Mutating a nanobody against a Balneola AraC family regulator

The target is an AraC family transcriptional regulator from Balneola sp., possibly just one domain of it: MHKIENAVDILGEHITRVTTVAEWAELMGYSSADYFSKKVKTHYGCSPKEIYIQQKIKKIKECLRTSPDDIYYCIARELGFANDTALYKFVNRHTGMCIGSLKRESEKGV

The starting nanobody, numbered sequentially rather than by an antibody scheme, is: DVQLVESGGGLVQPGGSLRLSCAASESIFSFYILAWYRQGPGEQRELVAVISSNGNTKYADSVKGRFTISRDNAKNMVYLLMSNLRPEDTAVYYCNRLGLSPWGQGTQVTVSS

Folding the sequences together gives this model.
């Protein structure tokens, strides 16, 4: 069982495959997703969903920045989205940006 | 990605105060969950304070009542106001997006009589 202070790092290492809090909890060695969620909230002060979304957006930006082409369908599939439309909706919902604007934003960090 | 840049550290006497600053230039700054971490000599980096995108805060027990995290989304700034400082608060302080790489250089806080 991993220490709760390592939960965010471990999620980040597996962000392409973890899609639920229960999967994250299992990865951390917890048998109860509810107990894990309480531990996360107690330690970080925010819900597991909030943390998951932030980690996913970080990974999306990384994939967008390093891609030479607009390969959004491939990025969507690699990150566990059903298709590129699902990826677009996720990005818009959680950043207020379209995917093209987020890509430009990710490239400015060079 | 644009780095988060820490500043405001220094040498202070026990019981003193400091305000740390963290600056970013990303347009989605207001989305971020932001945190201050610290690492004392020979110690592991530890979470000190968290501020959510909605402004909700959480503190480590060791700093509750003495430290205040805040954010100014219009200026893309996060702050850590440290009051009633103790020698055990001596550390390099890091501003971070809740454990995501990369880490900044940090800002040194030294509390010494």
């Amino acid at each position: 069982m991993h220490k709760i202070e390592n939960a965010v790092d471990i999620l980040g290492e597996h962000i392409t495959r973890v899609t639920t809090v229960a999967e994250w909890a299992e990865l951390m060695g917890y048998s109860s997703a509810d107990y894990f969620s309480k531990k996360v909230k107690t330690h970080y002060g925010c819900s597991p969903k909030e943390i998951y979304i932030q980690q996913k957006i970080k990974k999306i930006k990384e994939c967008l920045r390093t891609s030479p082409d607009d390969i959004y369908y491939c990025i969507a599939r690699e990150l566990g989205f059903a298709n590129d439309t699902a990826l677009y909706k996720f990005v818009n919902r959680h950043t207020g940006m379209c995917i093209g604007s987020l890509k430009r934003e990710s490239e400015k960090g060079v | 990605d644009v780095q988060l840049v820490e500043s405001g550290g220094g040498l202070v006497q026990p019981g003193g105060s400091l305000r740390l600053s963290c600056a970013a230039s990303e347009s989605i700054f207001s989305f971020y969950i932001l945190a201050w971490y610290r690492q004392g000599p020979g110690e592991q980096r530890e979470l000190v304070a968290v501020i959510s995108s909605n402004g909700n805060t959480k503190y480590a027990d060791s700093v509750k009542g003495r430290f205040t995290i805040s954010r100014d989304n219009a200026k893309n700034m996060v702050y850590l106001l440290m009051s009633n400082l103790r020698p055990e608060d001596t550390a390099v302080y890091y501003c971070n997006r809740l454990g995501l790489s990369p880490w900044g250089q940090g800002t040194q806080v030294t509390v010494s009589s």

Nothing here is measured; every structure and every effect is a computed prediction.

The thing to know about the first candidate, F31I+L98Y, is that it weakens the predicted interaction. In the starting binder, F31 in CDR1 rests against target I57 and H94, and L98 in CDR3 against target Y44 and I51. The variant has no reliable pose. Losing one ring or crowding in another could each spoil the fit, so the starting design remains the current lead.

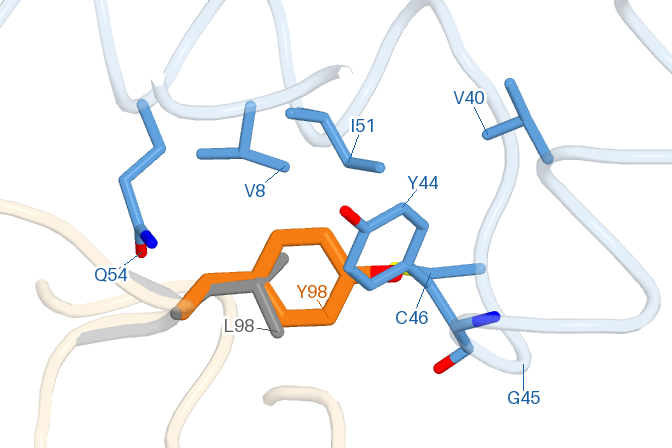
L98Y laid onto the earlier pose near target Y44 and I51, with the old side chain gray, the new one orange and target residues blue. Dashes in these pictures mark polar contacts in a single prediction; a bond that most other predictions lack is treated as absent in the text.

The S52R+S101D variant shows much better predicted binding. S52 in CDR2 only grazes target E50, whereas arginine reaches far enough to form a salt bridge with it and lie against target C46. Position 101 in CDR3 just brushes target K58 before and after. The salt bridge is the likelier explanation, though the mutations are not separated. Both enter the current lead.

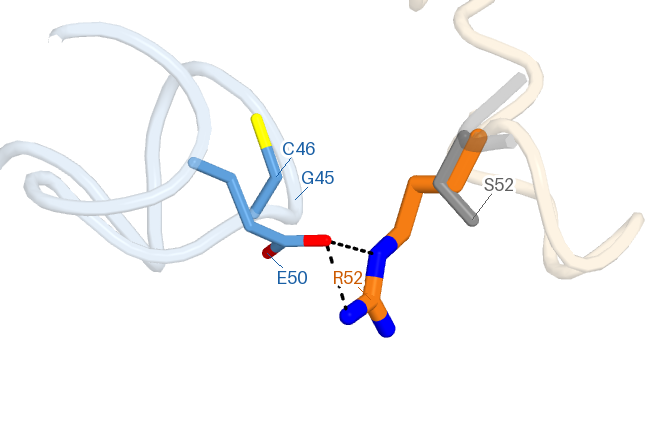
S52R with target G45, C46 and E50.

Note on I28V: predicted binding goes down sharply. I28 in CDR1 sits against target T95 and M97, and with valine the model cannot place the binder reliably. Removing one carbon may loosen that packing, but the contacts hardly explain so large a drop. I28 stays.

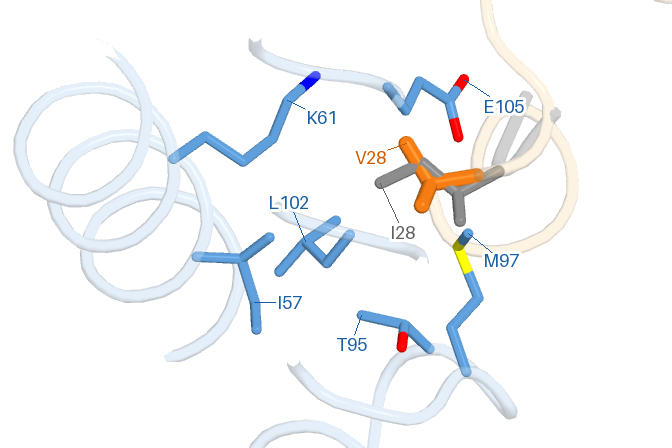
I28V with target T95, M97 and L102.

R52K+G99D is expected to improve binding. Lysine keeps arginine's salt bridge to target E50 and its contact with C46. In CDR3, G99 skims target D9, while aspartate finds no steady partner. These contacts don't account for the gain, but the pair is carried forward.

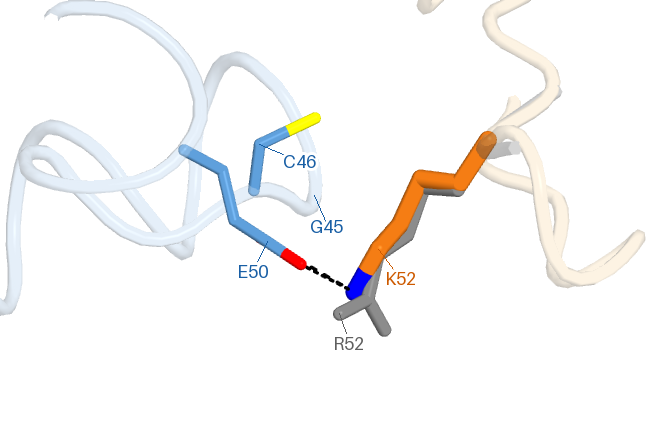
R52K with target G45, C46 and E50.

Here's my read on the prediction for S27L+Y32L: probably a loss in affinity. Both are in CDR1. Leucine at 27 keeps the backbone hydrogen bond to target E105 but, lacking a hydroxyl, swaps the side-chain bond for simple packing. Y32 lies against target Q54, which L32 scarcely reaches. Binder F31 also slips away from target I53, Q54 and I57 toward T95, suggesting a shifted loop. Neither mutation is kept.

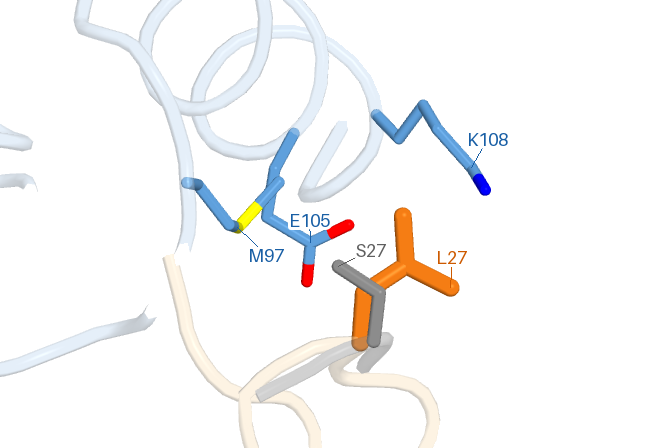
S27L with target M97, E105 and K108.

The thing to know about I28F+K52Y is that it greatly weakens the modelled interaction. It puts rings where I28 meets target T95 and M97 and where K52 pairs with target E50, and no dependable pose results. Tyrosine cannot make that salt bridge, though extra bulk at 28 may also matter. The current lead stands.

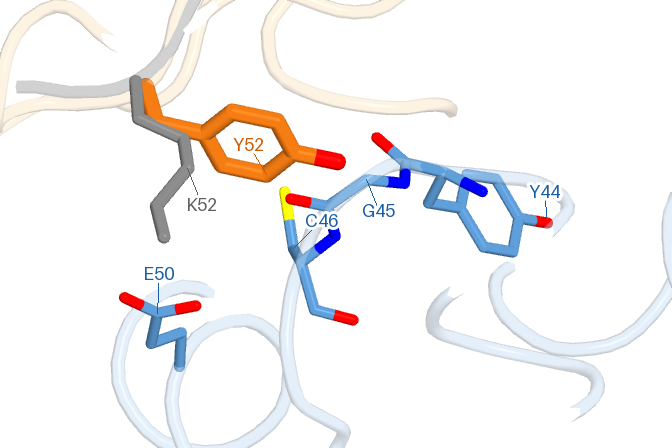
K52Y laid onto the earlier pose, with target C46 and E50.

The E26R+I33V variant shows far poorer predicted binding. In CDR1, E26 forms a salt bridge with target K61, while I33 touches target C46 and E50 and hydrogen bonds to Q54 through its backbone. The variant's placement is uncertain. Arginine could repel that lysine and valine offers less surface, so either may be responsible, and both are dropped.

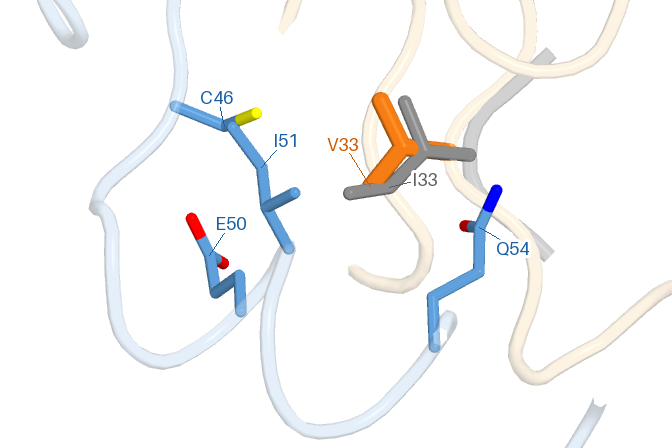
I33V with target C46, E50, I51 and Q54.

Note on V50W+L100H: computed binding goes down a long way. V50 in CDR2 only skirts target Y44 and C46, and L100 in CDR3 has no steady contact in the current lead. The variant yields no trustworthy pose. My guess is that tryptophan is too big here, since a light contact need not mean spare room. Neither is adopted.

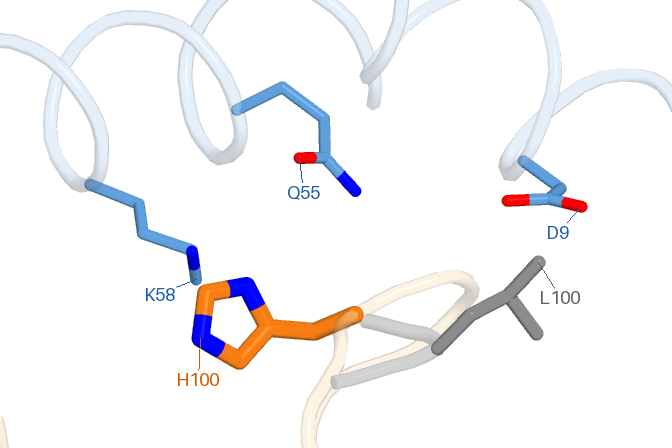
L100H laid onto the earlier pose, with target D9, Q55 and K58.

E26Q+I33Q is expected to weaken binding severely. Glutamine removes the charge that pairs binder E26 with target K61, and puts a polar amide where I33 lies against target C46 and E50. Without a reliable pose, I can't divide the blame. The current lead is unchanged.

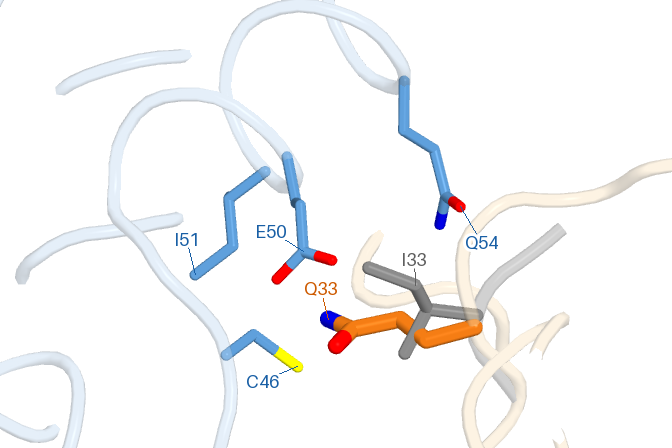
I33Q laid onto the earlier pose, with target C46, E50 and Q54.

Here's my read on the modelled E26H+I28K: probably no real difference. H26 gives up the salt bridge to target K61 and rests on target K108, also ending the like-charge approach to target E105. K28 leaves target T95 and M97 and makes a backbone hydrogen bond to E105, while binder S27 loses its bonds there. Apparently this part of CDR1 can rearrange, so neither E26 nor a hydrophobic residue at 28 is indispensable. The current lead stays.

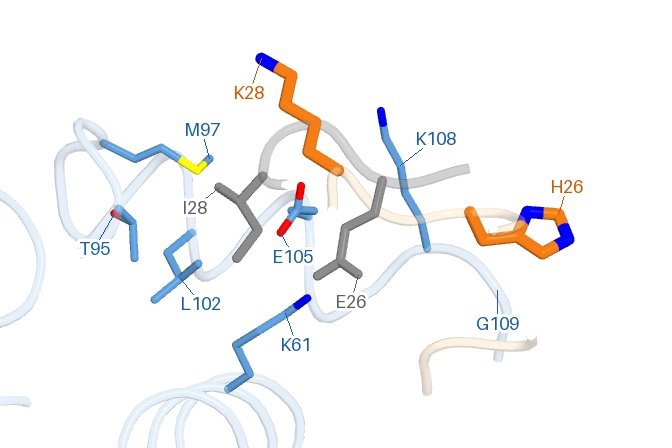
E26H+I28K with target K61, T95, M97, E105 and K108.

The thing to know about I28F+K58E is that it strongly weakens the predicted interaction. F28 retains contact with target T95 and M97 and adds L102. The binder's K58, in CDR2, hydrogen bonds to the backbone of target T42 and lies along Y44 and G45; glutamate trades all this for a salt bridge with target K41. Binder L47 also loses target H43. The new charge pair may be a poor substitute for that close fit, though F28 could contribute too. Both are discarded.

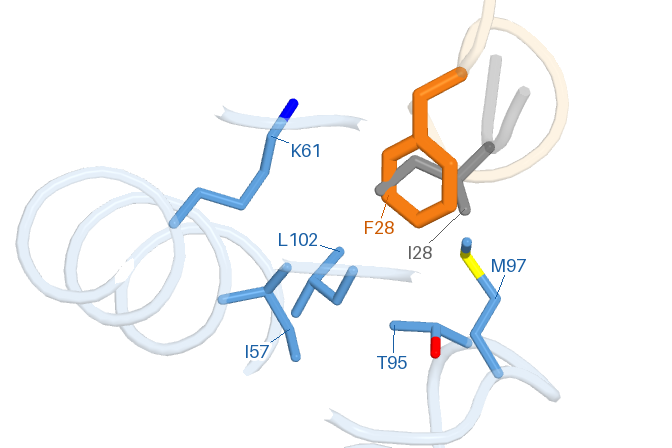
I28F with target T95, M97 and L102.

The F31L+L98I variant shows much poorer computed binding. In the current lead, F31 spreads across target I53, Q54, I57 and H94, and L98 touches target Y44. Both replacements are hydrophobic, yet no convincing pose emerges. Shape presumably matters at one or both sites, so the originals remain.

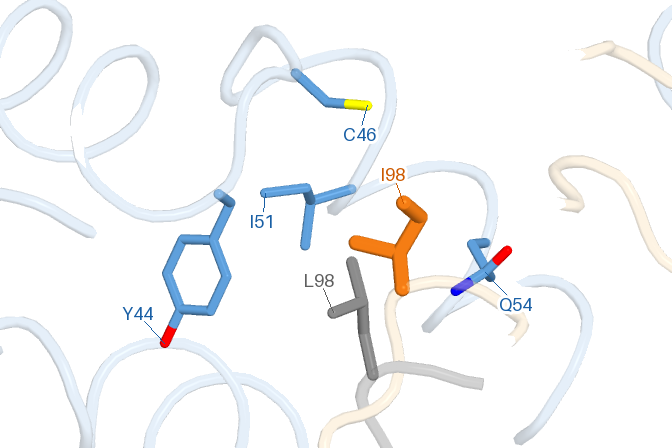
L98I with target Y44, C46, I51 and Q54.

Note on I33F+K58H: predicted binding goes up. F33 preserves the contacts with target C46 and E50 and the backbone bond to Q54, and now also leans on Q54. Binder H58 keeps lysine's contacts with target T42, Y44 and G45, adding packing and a hydrogen bond to the backbone of H43. Both rings plausibly fit this helix end and loop more closely, although binder S27 and R97 lose backbone bonds to the target. This becomes the current lead.

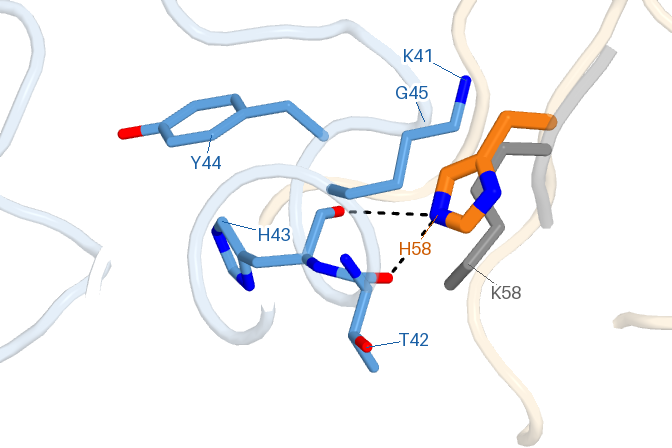
K58H with target T42, H43, Y44 and G45.

S27A+H58Q is expected to weaken binding substantially. S27 now hydrogen bonds to target K61 and the backbone of E105, and alanine lacks the hydroxyl for this. Glutamine can donate hydrogen bonds but lacks the flat ring that H58 lays along target H43, Y44 and G45. The pose becomes unreliable, either loss could explain it, and neither mutation is retained.

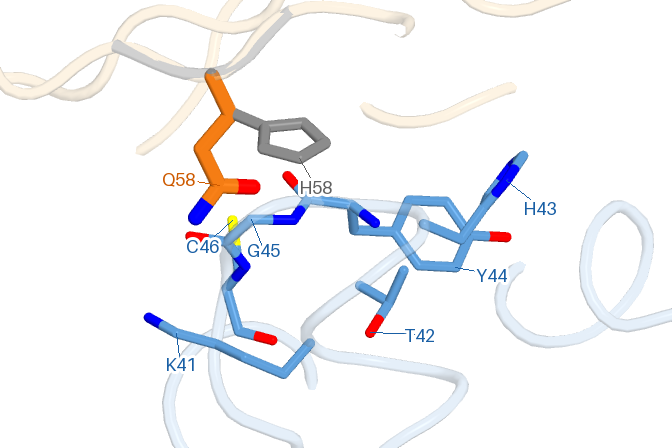
H58Q laid onto the earlier pose, with target T42, H43, Y44 and G45.

Here's my read on D99M from the model: probably a gain in affinity. D99 now touches target V8 and sits close to the like-charged D9. Methionine instead stretches against target Q54, Q55 and K58. Binder L100 picks up target D9 and G12, and exchanges packing against K58 for a backbone hydrogen bond to it. This single mutation likely helps by relieving repulsion and reseating CDR3, and it joins the current lead.

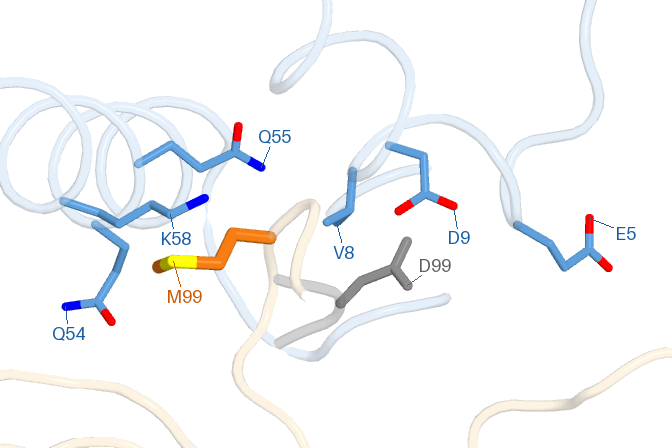
D99M with target D9, Q54, Q55 and K58.

The thing to know about Y32N is that it greatly weakens the computed interaction. Y32 rests against target K58, and asparagine leaves the binder without a dependable pose. A broad ring probably covers the lysine's long side chain better than a small amide, and may also support CDR1. Y32 stays.

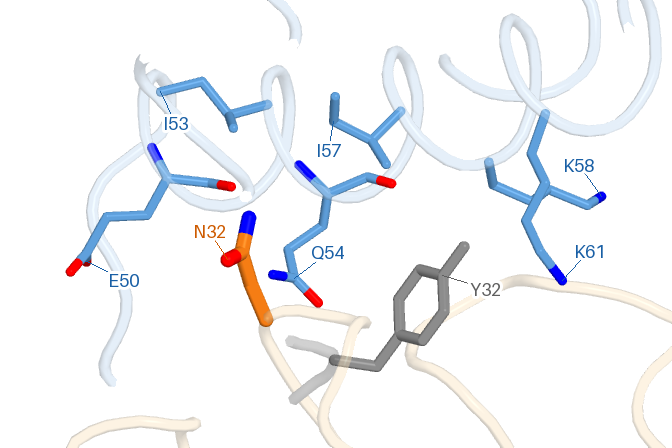
Y32N laid onto the earlier pose, with target Q54, K58 and K61.

The F33I+K52S variant shows far poorer predicted binding. Both positions revert to their starting residues. I33 keeps the ring's contacts and adds target I51, but S52 loses the salt bridge to target E50 and hardly reaches C46. Binder S27 also loses target K61 and E105. I suspect the missing charge most, though it isn't isolated. The current lead holds.

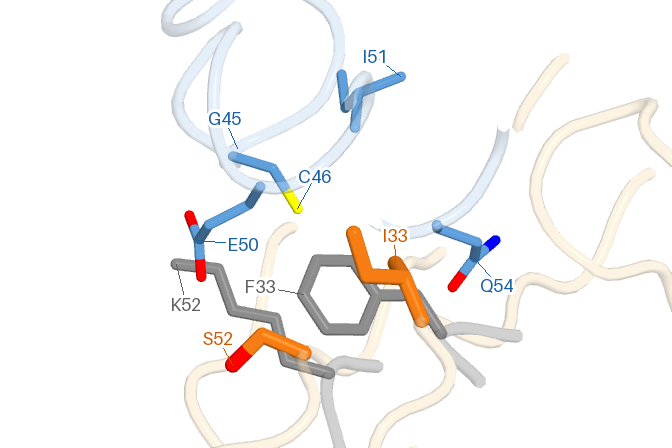
F33I+K52S with target C46, E50, I51 and Q54.

The best design overall is the D99M candidate, which differs from the start by I33F+S52K+K58H+G99M+S101D and is predicted to bind far better: DVQLVESGGGLVQPGGSLRLSCAASESIFSFYFLAWYRQGPGEQRELVAVIKSNGNTHYADSVKGRFTISRDNAKNMVYLLMSNLRPEDTAVYYCNRLMLDPWGQGTQVTVSS

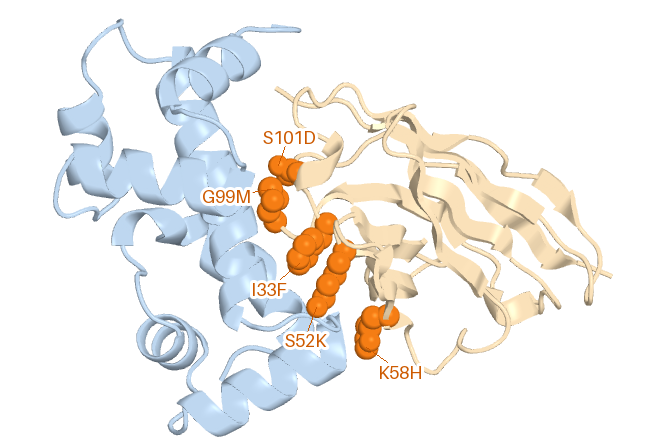
The final complex, target pale blue and binder pale orange, with side chains that differ from the start as orange spheres.

The predictions favor covering the target helix around Q54, I57 and K58 with binder aromatics F31, Y32 and F33, plus a flexible, uncharged methionine at 99. They favor lysine or arginine at binder 52, facing target E50, and histidine at binder 58, against target T42 through G45. In the final model, binder D101 pairs with target K58, while E26, S27 and I28 engage target K61 and E105, an edge that tolerates at least one rearrangement.

The clearest things to avoid are valine at binder 28 and asparagine at 32, and aspartate at 99 does worse than methionine. With less certainty, because the mutations come in pairs, the predictions also disfavor removing the charge at 52, the ring at 31 or the hydroxyl at 27, changing L98, or putting tryptophan at 50 or glutamate at 58.